# Fitting a minibinder to 5-hydroxyisourate hydrolase

The binder covers a patch of 5-hydroxyisourate hydrolase made of strands, adjoining loops and the end of the chain. Leucines, prolines and a tyrosine share this surface with histidines and charged side chains.

Target sequence: MTDYTVSCHILNSNKGLPLSDISCELYLITDKNNIKIAQQKTNKDGRVPKESWEFVEDHKITHTNTYMIRFQIKSSYYDLINEDTLYPYIDIPFIIKNSTVHHYHIPLLLNNFGYTTYRGS

Starting binder, 71 residues: VELSLEEFESPDELFDALEEAFFEAARLGLPELARRVARYIEELAQGRGSPEEVFERLQEIFEEIEARARQ

A model of the two together, with the target as the first chain:
Amino acid sequence: MTDYTVSCHILNSNKGLPLSDISCELYLITDKNNIKIAQQKTNKDGRVPKESWEFVEDHKITHTNTYMIRFQIKSSYYDLINEDTLYPYIDIPFIIKNSTVHHYHIPLLLNNFGYTTYRGS
Amino acid sequence: VELSLEEFESPDELFDALEEAFFEAARLGLPELARRVARYIEELAQGRGSPEEVFERLQEIFEEIEARARQ
């Protein structure tokens, strides 16, 4: 398999629930700009599965690049429940290397005072 | 579900199991259990818990999930 894939999810650690219907955007990071290459909303399990991304044009995920997921948590969640947040969105950059690892899972664990990300698969 | 530490050859697999526990607890309407799992994820991600300690807590959580699923 020569294709690279990405998934993500959002868990709310204070409520003990995944966050559904959250807009997520996948960017390619270059020296000049950030290029949005895909978008999707989390499903009812709070996940964007690897096959669910809506890619813009002919973009695809390749090795030896830096990518970023933008989680639109203010507009997709906090504004809707009329609560304040410090974060207009949360961006998590990550590197895809030329290696045997072809799938990258980018989790967001969100709480009232911050967030945590970690490496999953 | 029976678990062994040998099944977790990398930290990624332990995190995956914790995430599964979170989703199962949430799916069963057990948000307090899901919050406990989230705390273990945070501790492991921040380097404050050992894989062995987290593995023991994960076993307890799955046992609790299975017990609650029978109700």
């Amino acid at each position: 398999m020569t294709d690279y894939t990405v998934s993500c999810h959002i868990l709310n650690s204070n409520k003990g629930l995944p966050l559904s219907d959250i807009s997520c955007e996948l960017y390619l990071i270059t020296d000049k700009n950030n290029i949005k290459i895909a978008q999707q909303k989390t499903n009812k399990d709070g996940r964007v599965p690897k096959e669910s991304w809506e890619f813009v044009e002919d973009h695809k995920i390749t090795h030896t690049n830096t990518y970023m997921i933008r989680f639109q948590i203010k507009s997709s969640y906090y504004d809707l429940i009329n609560e304040d947040t410090l974060y207009p969105y949360i961006d998590i950059p990550f590197i895809i290397k030329n290696s045997t690892v072809h799938h990258y899972h980018i989790p967001l664990l969100l709480n009232n005072f911050g967030y945590t990300t970690y490496r999953g698969s | 579900v029976e678990l062994s530490l040998e099944e977790f050859e990398s930290p990624d697999e332990l995190f995956d199991a914790l995430e599964e526990a979170f989703f199962e607890a949430a799916r069963l309407g057990l948000p307090e259990l899901a919050r406990r799992v989230a705390r273990y994820i945070e501790e492991l991600a921040q380097g404050r818990g050992s894989p062995e300690e987290v593995f023991e807590r994960l076993q307890e959580i799955f046992e609790e999930i299975e017990a609650r699923a029978r109700q």

All structures and outcomes here come from computation, not from measurement. Each step makes swaps in the template, the best binder so far.

## Step 1

Q: Is Asp16Asn + Ala45Leu predicted to help, hurt or be neutral?

A: It hurts, so the template stays. In helix 1, binder Asp16 hydrogen-bonds to target Ser121, which Asn16 only grazes. In helix 2, Leu45 rests against target Tyr118 more fully than alanine does. The lost hydrogen bonds may outweigh the added packing, though neither swap is tested alone.

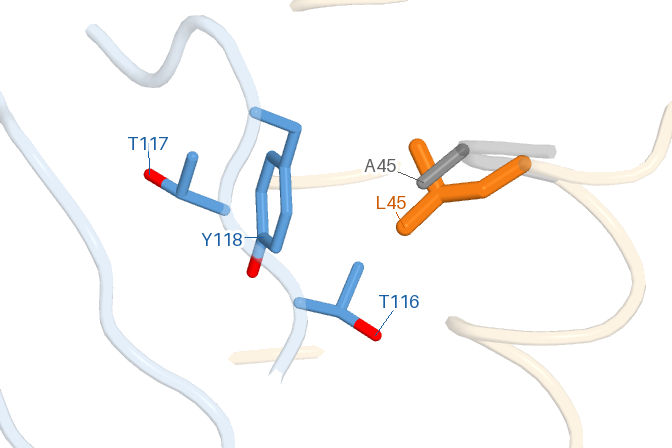
Ala45Leu beside target Thr116, Thr117 and Tyr118, with the old side chain gray, the new one orange and target residues blue. Here and below, any dashes link polar atoms that lie close in one sampled model; only those that persist from model to model count as bonds in the text.

## Step 2

Q: Does Asp12Glu + Glu42Arg improve the modelled fit?

A: No, predicted binding is about the same, and the template stays. Binder Glu12 preserves the negative charge and the salt bridge to target Arg119. Arg42 gives up glutamate's hydrogen bond to target Asn111 and most of its contact with Leu109, suggesting that these are dispensable.

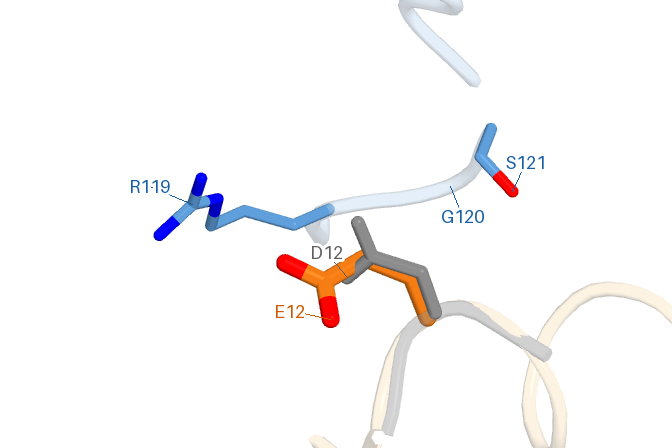
Asp12Glu with target Arg119, Gly120 and Ser121.

## Step 3

Q: What is the predicted effect of Phe22Glu + Ile41Glu on binding?

A: Strongly negative; both swaps are dropped. Binder Phe22 covers target Leu11, Gly16 and Leu17, while Ile41 meets target Leu109 and Tyr118. The variant cannot be placed reliably on the target, plausibly because burying charges against this nonpolar surface is costly.

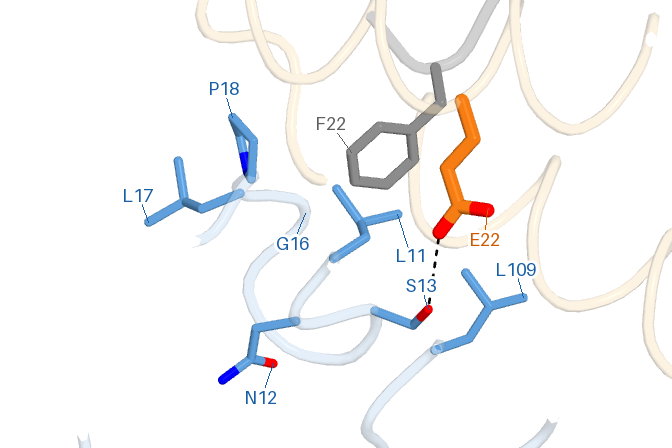
Phe22Glu with target residues including Leu11, Gly16, Leu17 and Pro18.

## Step 4

Q: How does Phe22Ala + Ile41Arg alter the modelled interaction?

A: It is greatly diminished, and the template stays. Again no dependable bound arrangement emerges. Alanine removes the binder's aromatic ring, and arginine puts charge where isoleucine meets target Leu109 and Tyr118. Either could disrupt the hydrophobic contact.

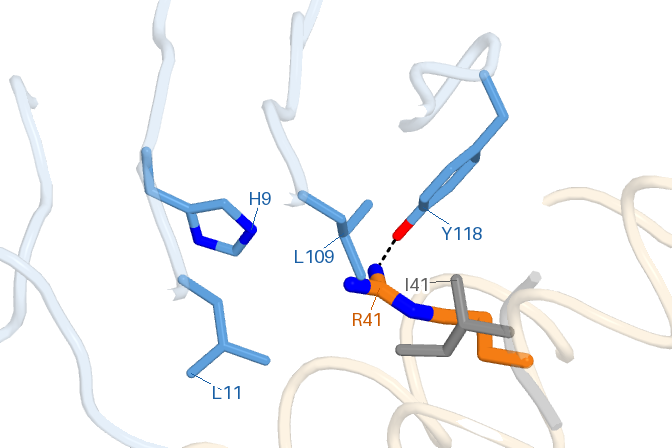
Ile41Arg near target His9, Leu11, Leu109 and Tyr118.

## Step 5

Q: Is Ala26Ser + Arg36Glu a gain, a loss or neutral for predicted binding?

A: Neutral; neither swap is carried forward. Binder Ser26 adds a hydrogen bond to the backbone of target Gly16, perhaps only repaying the cost of taking its hydroxyl out of water. Binder position 36 has no lasting target contact in either form.

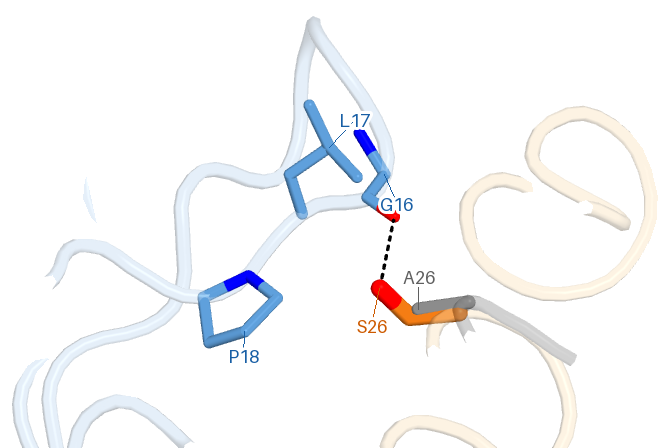
Ala26Ser beside target Gly16, Leu17 and Pro18.

## Step 6

Q: Asp12Glu + Phe23His + Ile65Leu: keep or toss?

A: Keep; predicted binding improves, and this becomes the template. Binder Phe23 lies against target His9, Leu11 and Arg47. His23 hydrogen-bonds to target His9 and Arg47 and touches Pro18 and Asp45, so it may suit this largely polar spot better. Credit remains uncertain because the swaps come together: Glu12 retains the bridge to target Arg119, and Leu65, in helix 3, sits off the interface.

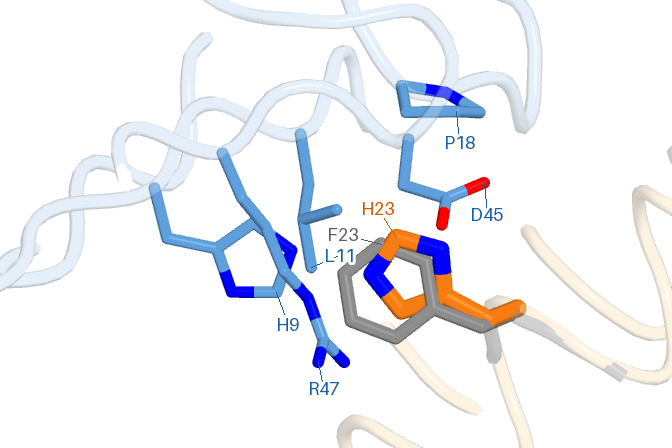
Phe23His among target His9, Leu11, Pro18, Asp45 and Arg47.

## Step 7

Q: Is Ser4Asp + His23Val expected to help, hurt or be neutral?

A: It helps, and both swaps join the template. Binder Val23 loses histidine's hydrogen bonds and leans on target Asp45. Meanwhile binder Glu19 gains a salt bridge to target Arg47, and binder Phe22 and Ala26 reach target Pro18 and Leu17, respectively. A smaller residue may let its neighbours settle in, although the loop swap Ser4Asp could contribute without steady target contact.

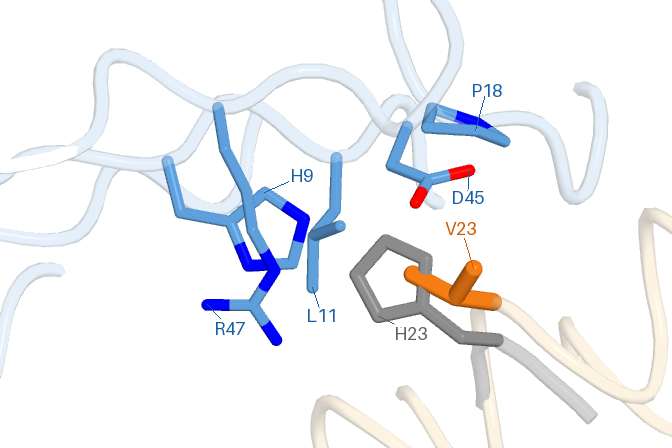
His23Val among target His9, Leu11, Pro18, Asp45 and Arg47.

## Step 8

Q: Does Glu19Phe + Ala34Tyr improve complementarity?

A: No, predicted binding worsens sharply, and the template stays. Binder Glu19 hydrogen-bonds to target His9, His105 and Tyr118 and pairs with Arg47, none of which phenylalanine can do. Tyrosine may also be too bulky where Ala34 meets target Gly16. The variant's placement is too uncertain to check either idea.

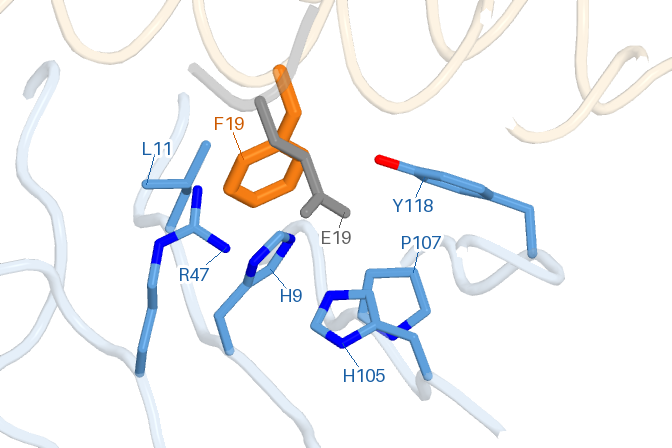
Glu19Phe with target residues including His9, Arg47, His105 and Tyr118.

## Step 9

Q: What is the computed effect of Glu12Val + Glu13Lys?

A: Neutral. The template stays. Binder Val12 still lies along target Arg119, Gly120 and Ser121 but forms no salt bridge, suggesting that the bridge matters little. Lys13 loses only a glancing contact with target Ser121.

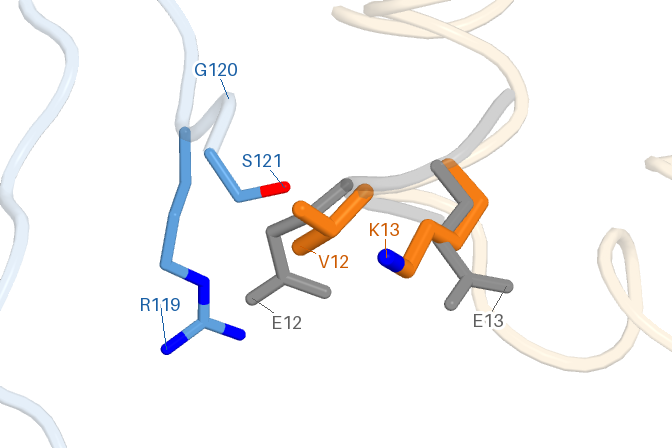
Glu12Val + Glu13Lys near target Arg119, Gly120 and Ser121.

## Step 10

Q: How does Glu19Tyr + Glu20Arg + Phe22Leu alter the predicted interaction?

A: It is greatly diminished, so the swaps are discarded. Both binder glutamates lose their salt bridges to target Arg47. Tyr19 hydrogen-bonds to the backbone of target Asp45 instead of to His9, His105 and Tyr118. Leu22 retains target Leu11 and Pro18 but releases Gly16 and Leu17, and binder Asp16 lets go of target Ser121. Several of these losses probably add up.

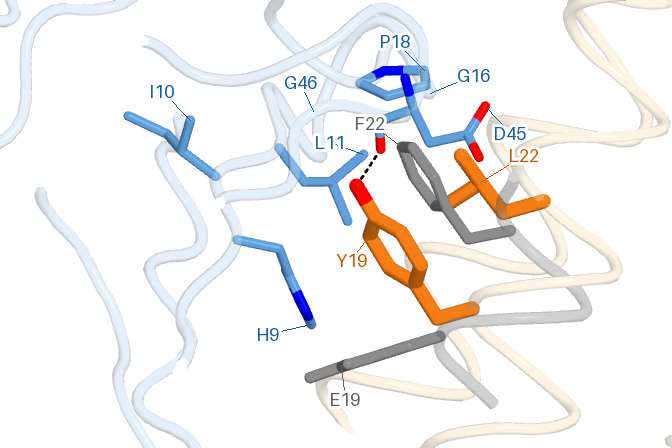
Glu19Tyr + Phe22Leu with target residues including His9, Leu11, Pro18 and Asp45.

## Step 11

Q: Is Val1Ser + Ala34Gly a predicted gain, loss or neither?

A: A gain, and it becomes the template. Binder position 1 stays off the interface. Gly34 only brushes target Gly16, while binder Pro31 and Arg35 gain contact with target Leu17 and Lys15, respectively. Binder Ala38 and Glu42 loosen from target Leu109. Removing a methyl group may let helix 2 shift, though that swap is not isolated.

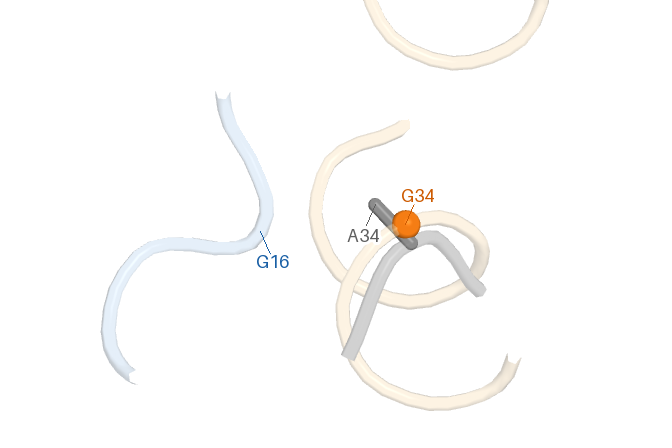
Ala34Gly beside target Gly16.

## Step 12

Q: Pro31Leu + Gln46His + Glu56Ala: keep or toss?

A: Either, since predicted binding hardly moves; the template stays. Binder Leu31 meets target Leu17 as proline does, and His46 adds contact with target Thr116 without evident benefit. Binder position 56, in helix 3, has no regular partner on the target.

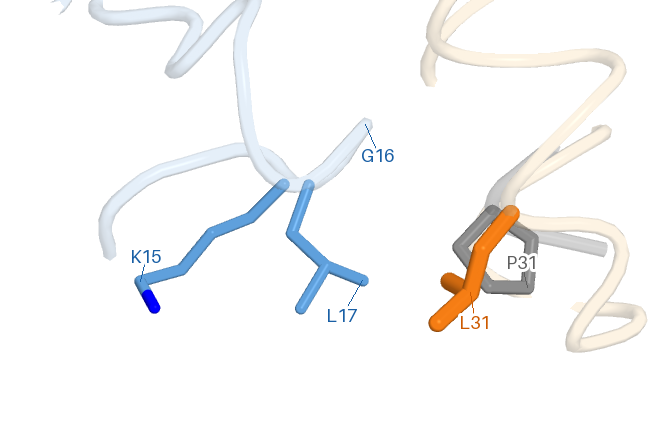
Pro31Leu near target Lys15, Gly16 and Leu17.

## Step 13

Q: Does Glu42Arg + Gln46His help, hurt or leave predicted binding alone?

A: It leaves it about the same and is not adopted. Binder Arg42 hydrogen-bonds to target Ser13 and lies against Leu109, while His46 hydrogen-bonds to target Thr116. The added contacts do not explain the flat result.

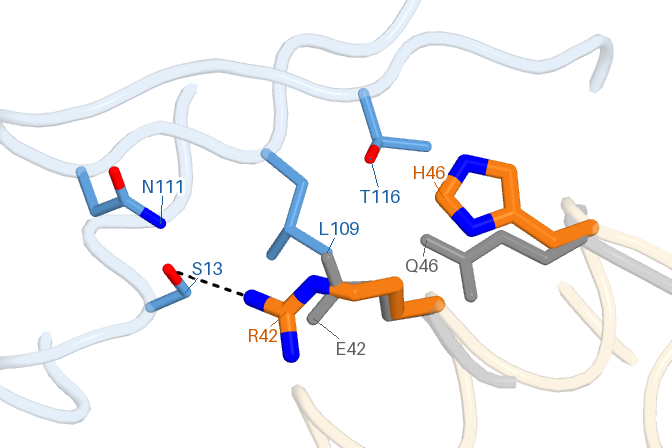
Glu42Arg + Gln46His with target Ser13, Leu109, Asn111 and Thr116.

## Step 14

Q: Does Leu3Phe + Pro31Leu + Glu42Arg improve the fit?

A: No, computed binding is essentially unchanged, and the template stays. Binder loop residue 3 remains off the interface, and Leu31 preserves the nonpolar contact with target Leu17. Here Arg42, like glutamate, merely skims target Leu109 and Thr116.

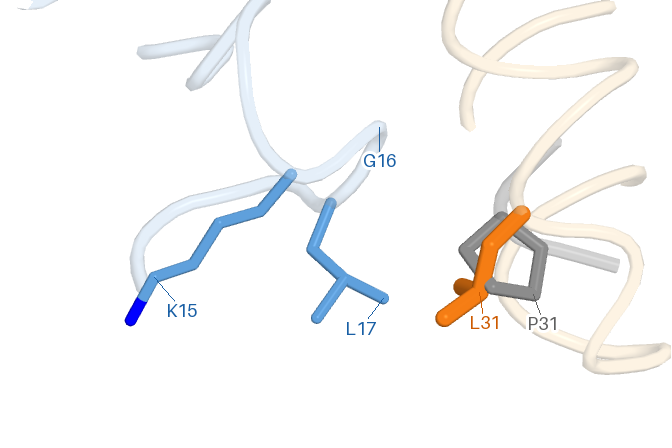
Pro31Leu alongside target Lys15, Gly16 and Leu17.

## Step 15

Q: What is the expected effect of Glu19Gln + Glu20Tyr + Ala38Trp on binding?

A: Strongly negative; the swaps are dropped. The binder loses both charges that pair with target Arg47, and tryptophan may crowd the spot where Ala38 meets target Ser13. No trustworthy complex is predicted, so these explanations cannot be separated.

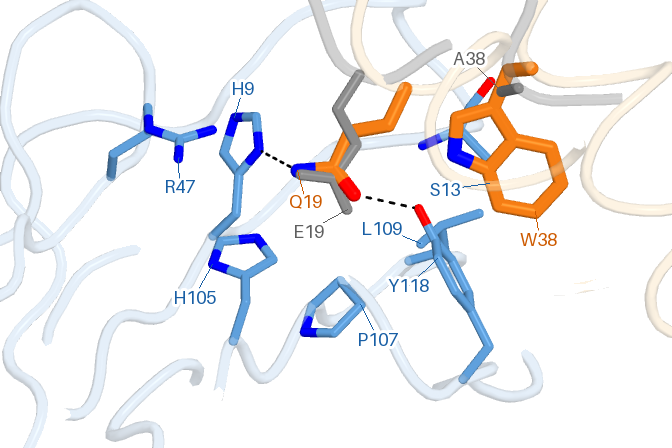
Glu19Gln + Ala38Trp with target residues including His9, Ser13, Arg47 and Tyr118.

## Step 16

Q: How does Arg27Glu + Val54Ile alter the modelled interaction?

A: It leaves it largely unaltered, and the template stays. Binder Glu27 replaces a salt bridge to target Asp45 with a like-charge pairing, which water may screen. Binder position 54, in helix 3, makes no consistent target contact.

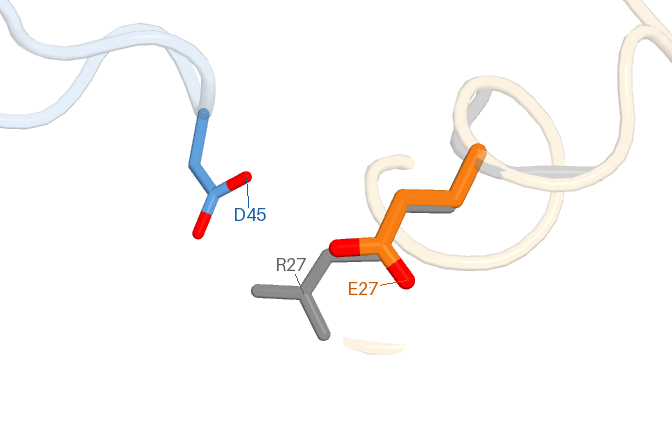
Arg27Glu beside target Asp45.

## Step 17

Q: Is Pro31Leu + Glu42Arg a gain, a loss or neutral for predicted binding?

A: Neutral, so the template stays. Binder Leu31 again rests on target Leu17, and Arg42 grazes target Leu109 and Thr116. The match with step 14 suggests that Leu3Phe makes little difference there.

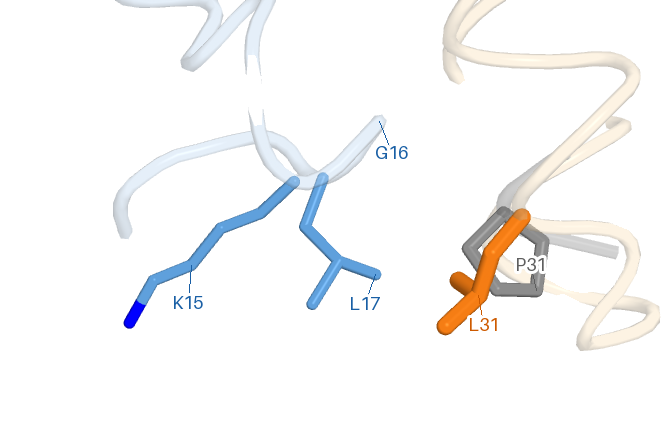
Pro31Leu with target Lys15, Gly16 and Leu17.

## What this target wants

The best design comes from step 11 and is predicted to bind far better than the start. It carries Val1Ser + Ser4Asp + Asp12Glu + Phe23Val + Ala34Gly + Ile65Leu.

Final binder: SELDLEEFESPEELFDALEEAFVEAARLGLPELGRRVARYIEELAQGRGSPEEVFERLQEIFEELEARARQ

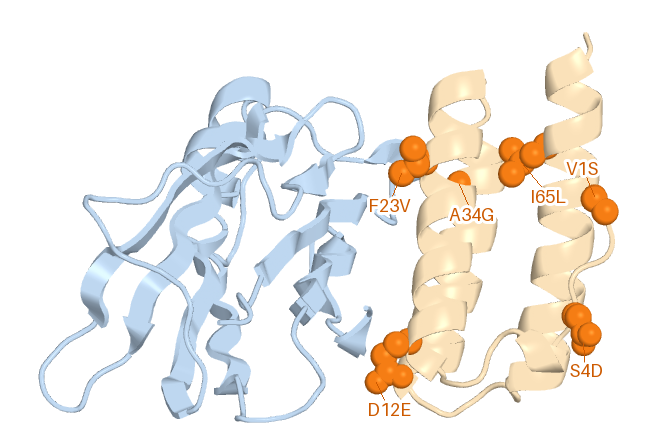
The final complex, with the target pale blue, the binder pale orange and side chains that differ from the start as orange spheres.

The predictions favor a hydrophobic center: binder Phe22 over target Leu11, Gly16, Leu17 and Pro18, Ile41 against target Leu109 and Tyr118, and Phe15 on that same tyrosine. Beside it they favor acidic residues, with Glu19 linking target His9, His105, Tyr118 and Arg47, Glu20 sharing that arginine, and Asp16 holding target Ser121.

Small side chains appear to suit binder positions 23, 34 and 38, which end as valine, glycine and alanine. Binder positions 12, 26, 27, 31, 42 and 46 tolerate the swaps tried, and extra hydrogen bonds there bring no clear predicted gain.

Because the swaps come in groups, these preferences are inferences. Within that limit, the predictions favor avoiding charge at binder positions 22 and 41, loss of the ring at 22, bulky aromatics at 34 and 38, and removal of the acids at 16, 19 and 20.